# Side-chain swaps in a nanobody against a DUF433 protein

A largely helical surface that mixes greasy side chains with acids and amides poses a chemical problem: a binder must cover the nonpolar parts without leaving buried polar groups short of partners. Here that surface belongs to a DUF433 domain-containing protein from Cyanobacteriota, and the binder is a nanobody. All structures and binding effects described here are computed predictions rather than measurements.

Target sequence: MNSKLVESLTDAIIALPKDDYDLFQNTLVSKTIQKTPGVCGGYACIRDTRIPVWTIVSLIQQGANDQELLIDFEGLTGLDLLICRKYYQTHLEEIDTLILSHAQEKDWDV

Starting nanobody: EVQLVESGGGLVQPGRSLTLSCAASGFTFEVGTLGWYRQAPGKQRELVAAILRTTTVYADSVKGRFTISRDNAKNSIYLQMNSLRPEDTALYYCARILFSMFSPEIVWGQGTQVTVSS

Co-folded model of the target and the binder:
């Protein structure tokens, strides 16, 4: 643990002017949420975890809280979940379409 | 406890219209994924239409003829079925679609029969 580095980075982020802070947040989302060919079908995934954003969003909508998600998905952090929520707020149609497409693609017993 | 209650089924002539209703309770309605499925005799249950917030999806066989809608104030979804055909004859189910990493889990209503016949 490098507390001096962490303190310095935190001070720098807090000192950002509003426009640069907004850019920082959007950059954090774009670096955390990846669309990589061959991973998650090329759809939005969380970092290198191969966990799709649509999966996390759908579980949140079904009532999962952060504690349950962090237990169920090893390797996720609270920041990952926050970023998923922020990504969804700016990509509603993309993620809704992905969630709904999985209602059509699964065979199931009746 | 999740409950889904369908109504509005019946016997109609080909080319006519029918509106199905589903009243829902026991979950946060506004954020849930809800849909209509149908099962004709001897066939597997199939998705007809689903809605999440304002985004909708339809089976190819009903596109342009059926419209799903949601009324959050009444905790209800509807299926407007126009230009009905005999092949639309089925037991229609309201459903709450619960997604997982593997396959959806569905909470079903009791079903309402739609029969399209001369």
């Amino acid at each position: 643990m490098n507390s001096k580095l962490v303190e310095s980075l935190t001070d720098a982020i807090i000192a950002l002017p509003k426009d640069d802070y907004d850019l920082f947040q959007n950059t954090l989302v774009s670096k955390t949420i990846q669309k990589t060919p061959g991973v998650c079908g090329g759809y939005a995934c969380i970092r290198d975890t191969r966990i799709p954003v649509w999966t996390i969003v759908s579980l949140i909508q079904q009532g999962a809280n952060d504690q349950e998600l962090l237990i169920d998905f090893e390797g996720l952090t609270g920041l990952d979940l926050l970023i998923c929520r922020k990504y969804y707020q700016t990509h509603l149609e993309e993620i809704d379409t992905l969630i709904l497409s999985h209602a059509q693609e699964k065979d199931w017993d009746v | 406890e999740v409950q889904l209650v369908e109504s509005g089924g019946g016997l109609v002539q080909p080319g006519r219209s029918l509106t199905l209703s589903c009243a829902a309770s026991g979950f946060t309605f506004e954020v849930g994924t809800l849909g209509w499925y149908r099962q004709a005799p001897g066939k597997q249950r199939e998705l007809v239409a689903a809605i999440l917030r304002t985004t909708t999806v339809y089976a190819d066989s009903v596109k342009g003829r059926f419209t799903i809608s949601r009324d959050n104030a009444k905790n209800s979804i509807y299926l407007q079925m126009n230009s009905l055909r005999p092949e639309d004859t089925a037991l229609y189910y309201c459903a709450r679609i619960l997604f997982s990493m593997f396959s959806p889990e569905i909470v079903w209503g009791q079903g309402t029969q739609v029969t399209v016949s001369s």

Numbering runs sequentially along each chain, without an antibody scheme. Every swap is made in the nanobody, and each mutant is compared with the parent sequence, meaning the best design up to that point.

## The CDR3 loop

Q: Is the Ser103Phe mutant an improvement over the parent sequence?

A: No, it is a predicted step backward. Ser103 has no lasting contact with the target, yet with phenylalanine the nanobody cannot be placed reliably. The contacts do not explain this, though the ring may disturb the loop.

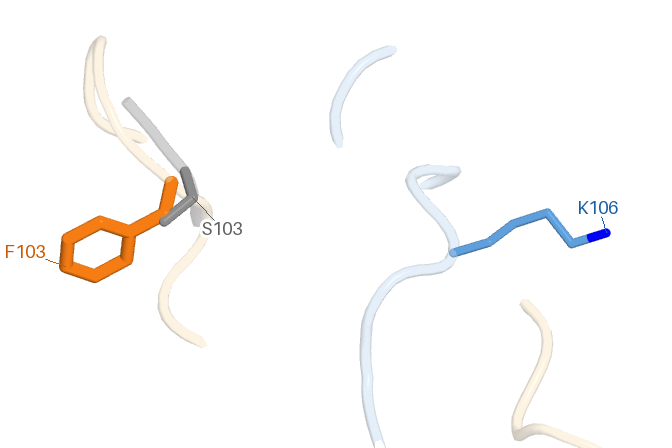
Ser103Phe is shown near target Lys106, with the old side chain gray, the new one orange and the target blue. Dashes in these pictures mark polar contacts in a single prediction; a bond that most other predictions lack is treated as absent in the text.

Q: Is predicted binding gained or reduced with Phe99Pro?

A: Reduced. Phe99 rests against target Ser58, Ile99, His102 and Ala103 and makes a backbone hydrogen bond with target Gln62. The mutant has no dependable binding arrangement. Proline lacks an amide hydrogen and restricts the backbone, either of which could undermine that bond.

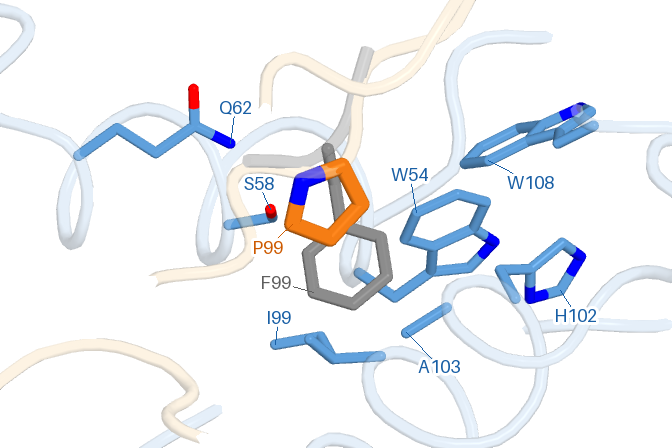
Phe99Pro is shown with target Ser58, Gln62, Ile99, His102 and Ala103.

## The CDR2 loop

Q: Suppose Arg53Tyr is introduced. Is binding predicted to drop?

A: Yes, it is. Arg53 forms a salt bridge with target Asp96, hydrogen-bonds to target Tyr88 and lies against target Leu92. Tyrosine leaves the complex uncertain, plausibly because a neutral ring cannot replace the charge pairing.

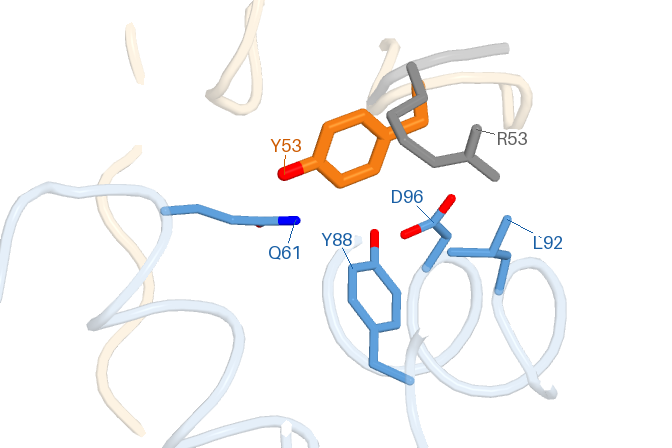
Arg53Tyr is overlaid on the parent pose beside target Tyr88, Leu92 and Asp96.

Q: What is the expected binding outcome of Ile51Val?

A: A reduction. Ile51 only grazes target Leu100, but removing one carbon leaves no trustworthy placement. So faint a contact explains little, and isoleucine may instead support the loop from within.

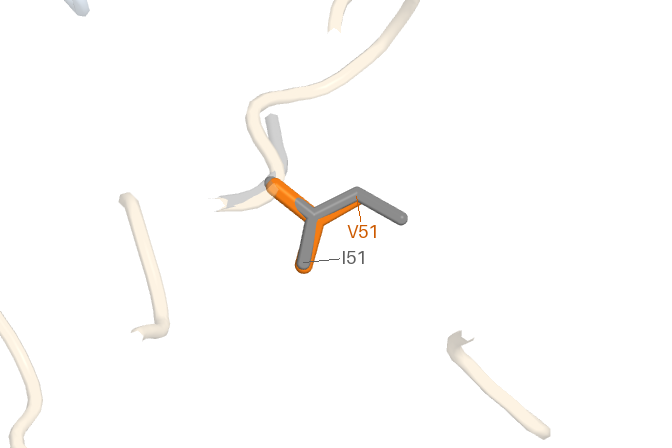
Ile51Val is overlaid on the parent pose, with no target residue close enough to draw.

Q: Does Tyr58Ile improve on the parent sequence?

A: No, predicted binding is on par. Tyr58's backbone hydrogen bond with target Gln104 gives way to a glancing contact, and binder Val57 loses touch with the same glutamine. Binder Phe99 gains contact with target Trp54, perhaps compensating. The starting sequence remains the parent.

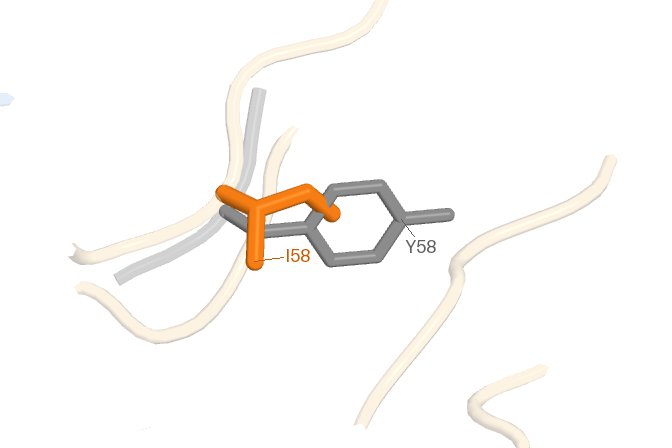
Tyr58Ile is shown with no target residue in drawing range.

## The CDR1 loop

Q: Is predicted binding gained or reduced with Gly32Ala?

A: Gained, by a large margin. Neither residue touches the target steadily, so direct contacts offer no explanation. Alanine allows fewer backbone shapes than glycine and may steady the loop in which binder Val31 meets target Gln61. Ala32 is carried forward.

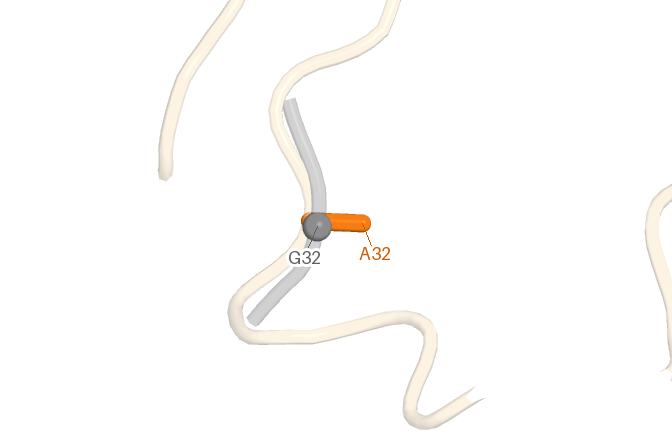
Gly32Ala is shown with no target residue near enough to include.

## Along CDR3

Q: Suppose Phe99Val is introduced. Is binding predicted to drop?

A: No, it is predicted to rise. Valine keeps the contacts with target Ile99, His102 and Ala103 and the backbone hydrogen bond with target Gln62. It adds a backbone bond with target Ser58 and touches target Trp108.

The smaller, branched side chain may let the backbone settle closer to the helix. That apparently outweighs the contacts that binder Arg45, Met101 and Ile106 lose with target Val110, Phe73 and Trp108, respectively. Val99 joins the parent sequence.

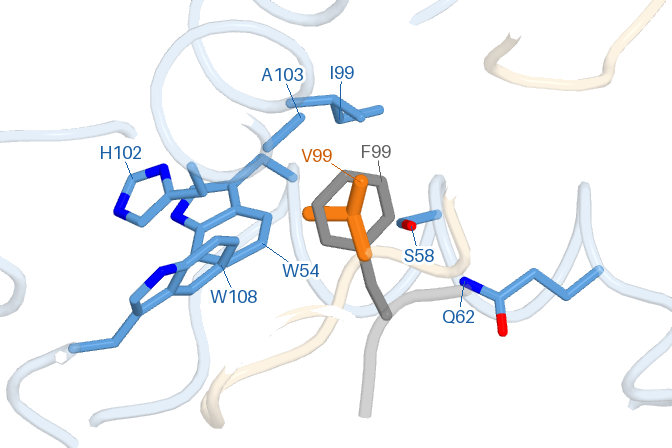
Phe99Val is shown with target Ser58, Gln62, Ile99, His102, Ala103 and Trp108.

Q: What is the expected binding outcome of Phe102Leu?

A: No meaningful shift. Phe102 merely brushes target Trp108, and leucine finds no steady partner, so there seems little to lose. The parent keeps Phe102.

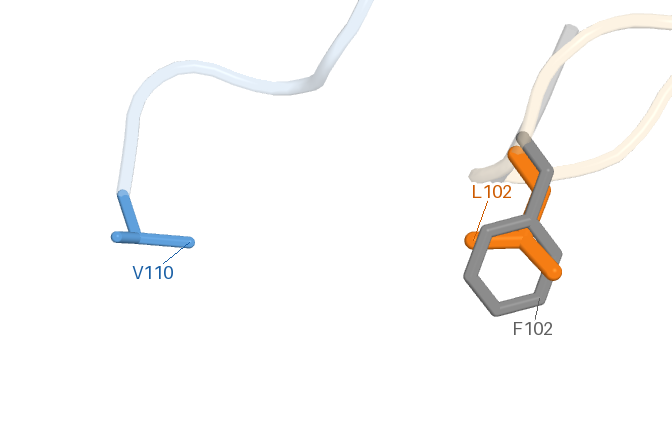
Phe102Leu is shown near target Val110.

## CDR2 and the helix around target Asp96

Q: Is the Thr55Tyr mutant an improvement over the parent sequence?

A: No, it is predicted to be on par. Thr55 touches target Asp96 and Leu100. The longer tyrosine keeps the first, loses the second and reaches target Leu92, Glu93 and Thr97, while binder Leu52 picks up target Gln61. Covering this largely polar surface seems to bring no net benefit, and Thr55 stays.

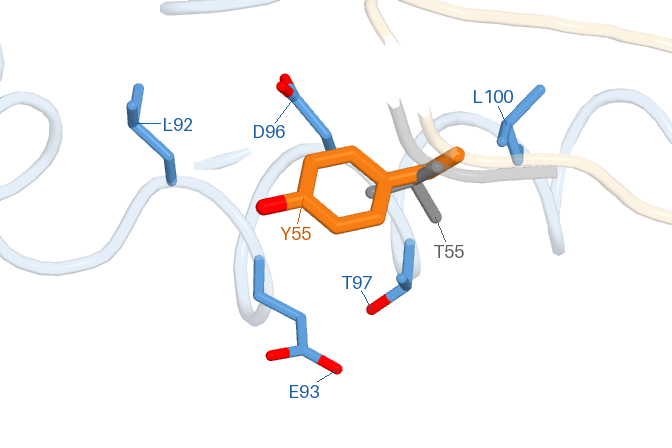
Thr55Tyr is shown with target Leu92, Glu93, Asp96, Thr97 and Leu100.

Q: Is predicted binding gained or reduced with Leu52Phe?

A: Sharply reduced. Leu52 nestles against target Asp96, Ile99 and Leu100, whereas the mutant cannot be positioned with confidence. A rigid ring is probably too bulky for this spot.

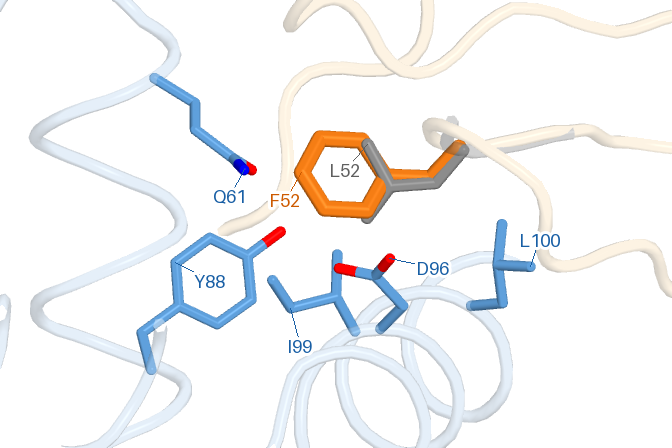
Leu52Phe is overlaid on the parent pose beside target Asp96, Ile99 and Leu100.

## The middle of CDR3

Q: Suppose Met101Arg is introduced. Is binding predicted to drop?

A: No, it is predicted to stay level. Methionine touches target Thr55, and arginine extends this to target Pro52 and Trp54, while binder Ile106 regains target Trp108. No salt bridge appears, so the cost of partly burying a charge may cancel the added contact. Met101 stays.

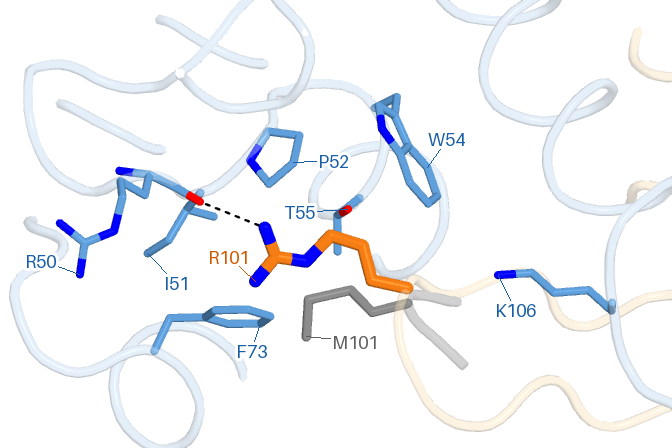
Met101Arg is shown with target Pro52, Trp54 and Thr55.

Q: What is the expected binding outcome of Phe102Gly?

A: No appreciable change. Removing the side chain ends its faint contact with target Trp108. As with leucine, the result suggests that the ring is dispensable in this parent sequence, which remains unchanged.

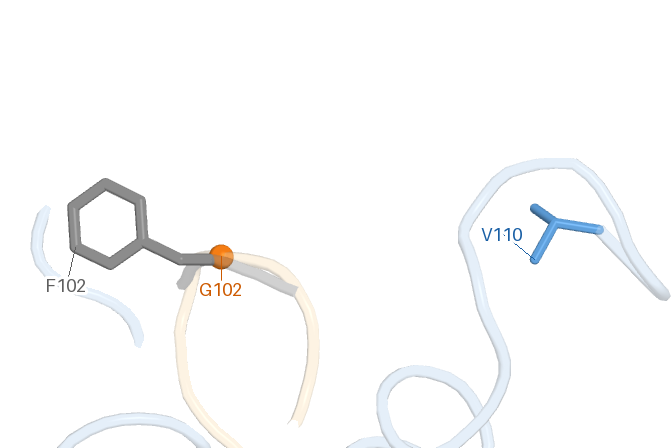
Phe102Gly is shown near target Val110.

## CDR2 and CDR3 along one target helix

Q: Does Leu52Ala improve on the parent sequence?

A: No, it is a large predicted step backward. Leucine's fit against target Asp96, Ile99 and Leu100 gives way to an unreliable complex. A lone methyl group probably covers too little of this patch.

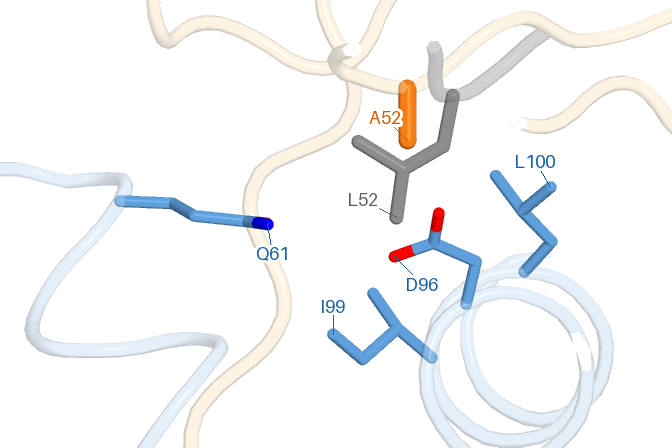
Leu52Ala is shown with target Gln61, Asp96, Ile99 and Leu100.

Q: Is predicted binding gained or reduced with Pro104Lys?

A: Gained. Proline leans on target Ala103 and Trp108, whereas lysine hydrogen-bonds to the backbone of target Ala103 and Glu105. The helix ends here, and its exposed carbonyls should suit a positively charged donor.

Elsewhere, binder Ser100 meets target Leu59, binder Met101 makes a backbone hydrogen bond with target Thr55, and binder Phe102 reaches target Phe73, although binder Val99 leaves target Ile99. Removing proline may let CDR3 reseat itself. Lys104 is carried forward.

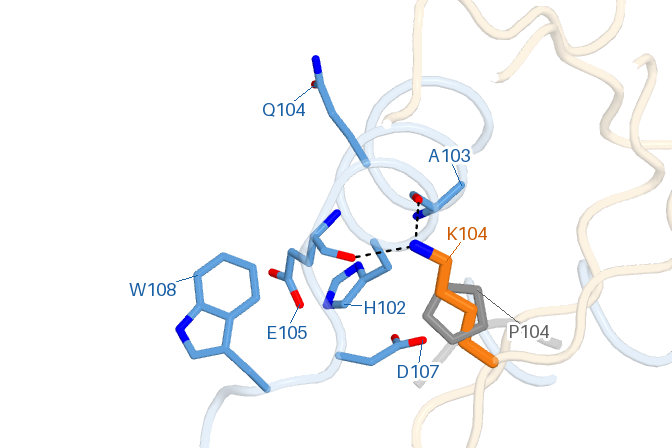
Pro104Lys is shown with target Ala103, Glu105 and Trp108.

Q: Suppose Leu52Gln is introduced. Is binding predicted to drop?

A: No, it is predicted to hold level. Glutamine preserves the contacts with target Asp96, Ile99 and Leu100 and adds a hydrogen bond to target Gln61. That bond may only repay the cost of taking the amide out of water. Leu52 stays.

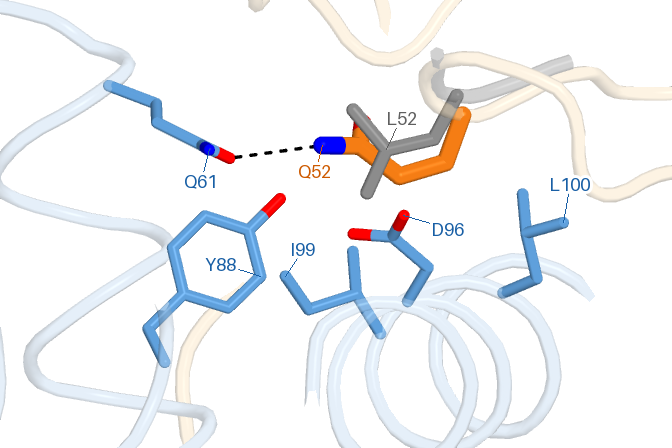
Leu52Gln is shown with target Gln61, Asp96, Ile99 and Leu100.

Q: What is the expected binding outcome of Lys104Asn?

A: A reduction. Asparagine bonds to the target backbone at His102 instead of Ala103 and Glu105. Binder Val99 recovers target Ile99, but the CDR3 interactions gained with target Leu59, Thr55 and Phe73 disappear. The shorter, neutral side chain seems unable to hold the same loop arrangement, and Lys104 stays.

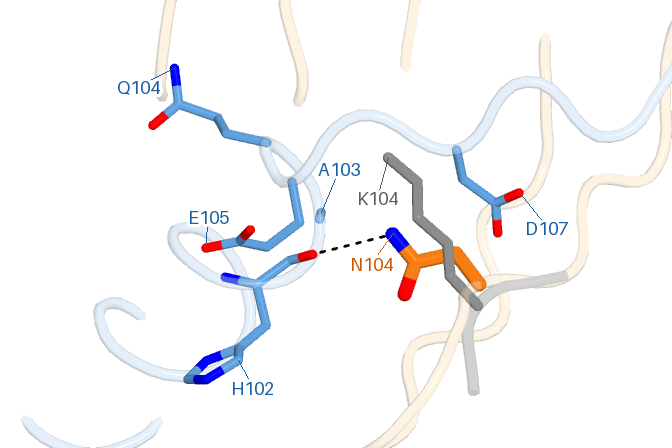
Lys104Asn is shown with target His102, Ala103 and Glu105.

Q: Is the Leu52Val mutant an improvement over the parent sequence?

A: No, predicted binding is on par. Valine loses target Ile99 but still covers target Asp96 and Leu100, which appears sufficient. Leu52 is retained.

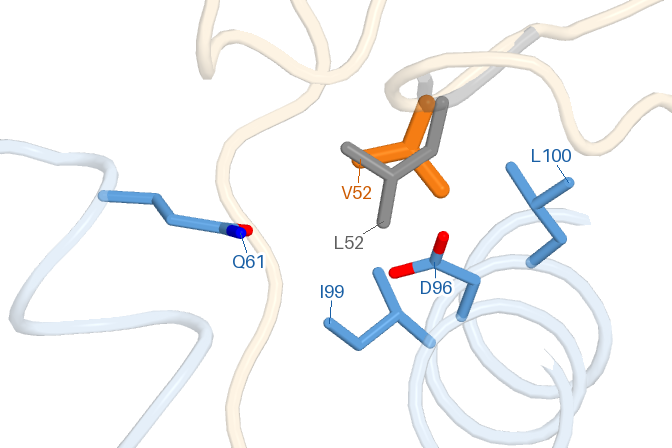
Leu52Val is shown with target Asp96, Ile99 and Leu100.

## The whole interface

The best design of the series carries Gly32Ala/Phe99Val/Pro104Lys. It has a confidently modelled interface and is predicted to bind far better than the start.

Final nanobody: EVQLVESGGGLVQPGRSLTLSCAASGFTFEVATLGWYRQAPGKQRELVAAILRTTTVYADSVKGRFTISRDNAKNSIYLQMNSLRPEDTALYYCARILVSMFSKEIVWGQGTQVTVSS

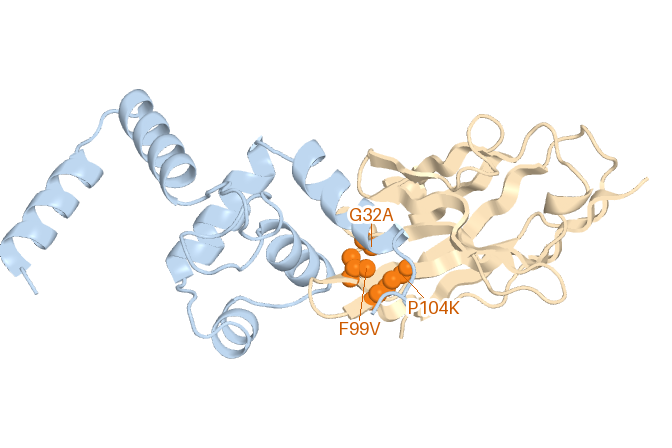
The final complex shows the target in pale blue and the binder in pale orange, with the Gly32Ala/Phe99Val/Pro104Lys side chains as orange spheres.

In CDR2, the predictions favor Arg53 opposite target Asp96 and Tyr88, and a medium-sized residue at binder position 52 against target Asp96 and Leu100. Leucine, glutamine and valine serve alike there, while alanine and phenylalanine, both tried before Lys104 is present, fare far worse.

In CDR3, they favor compact Val99, with backbone bonds to target Ser58 and Gln62, and long, positive Lys104 at the end of the target helix. In CDR1, they strongly prefer Ala32 to glycine, despite its lack of steady contact.

The swaps tried at binder positions 55, 58, 101 and 102 matter little, even when they add contacts. The predictions advise against Val51, Tyr53, Pro99, Phe103 and Asn104 in the binder.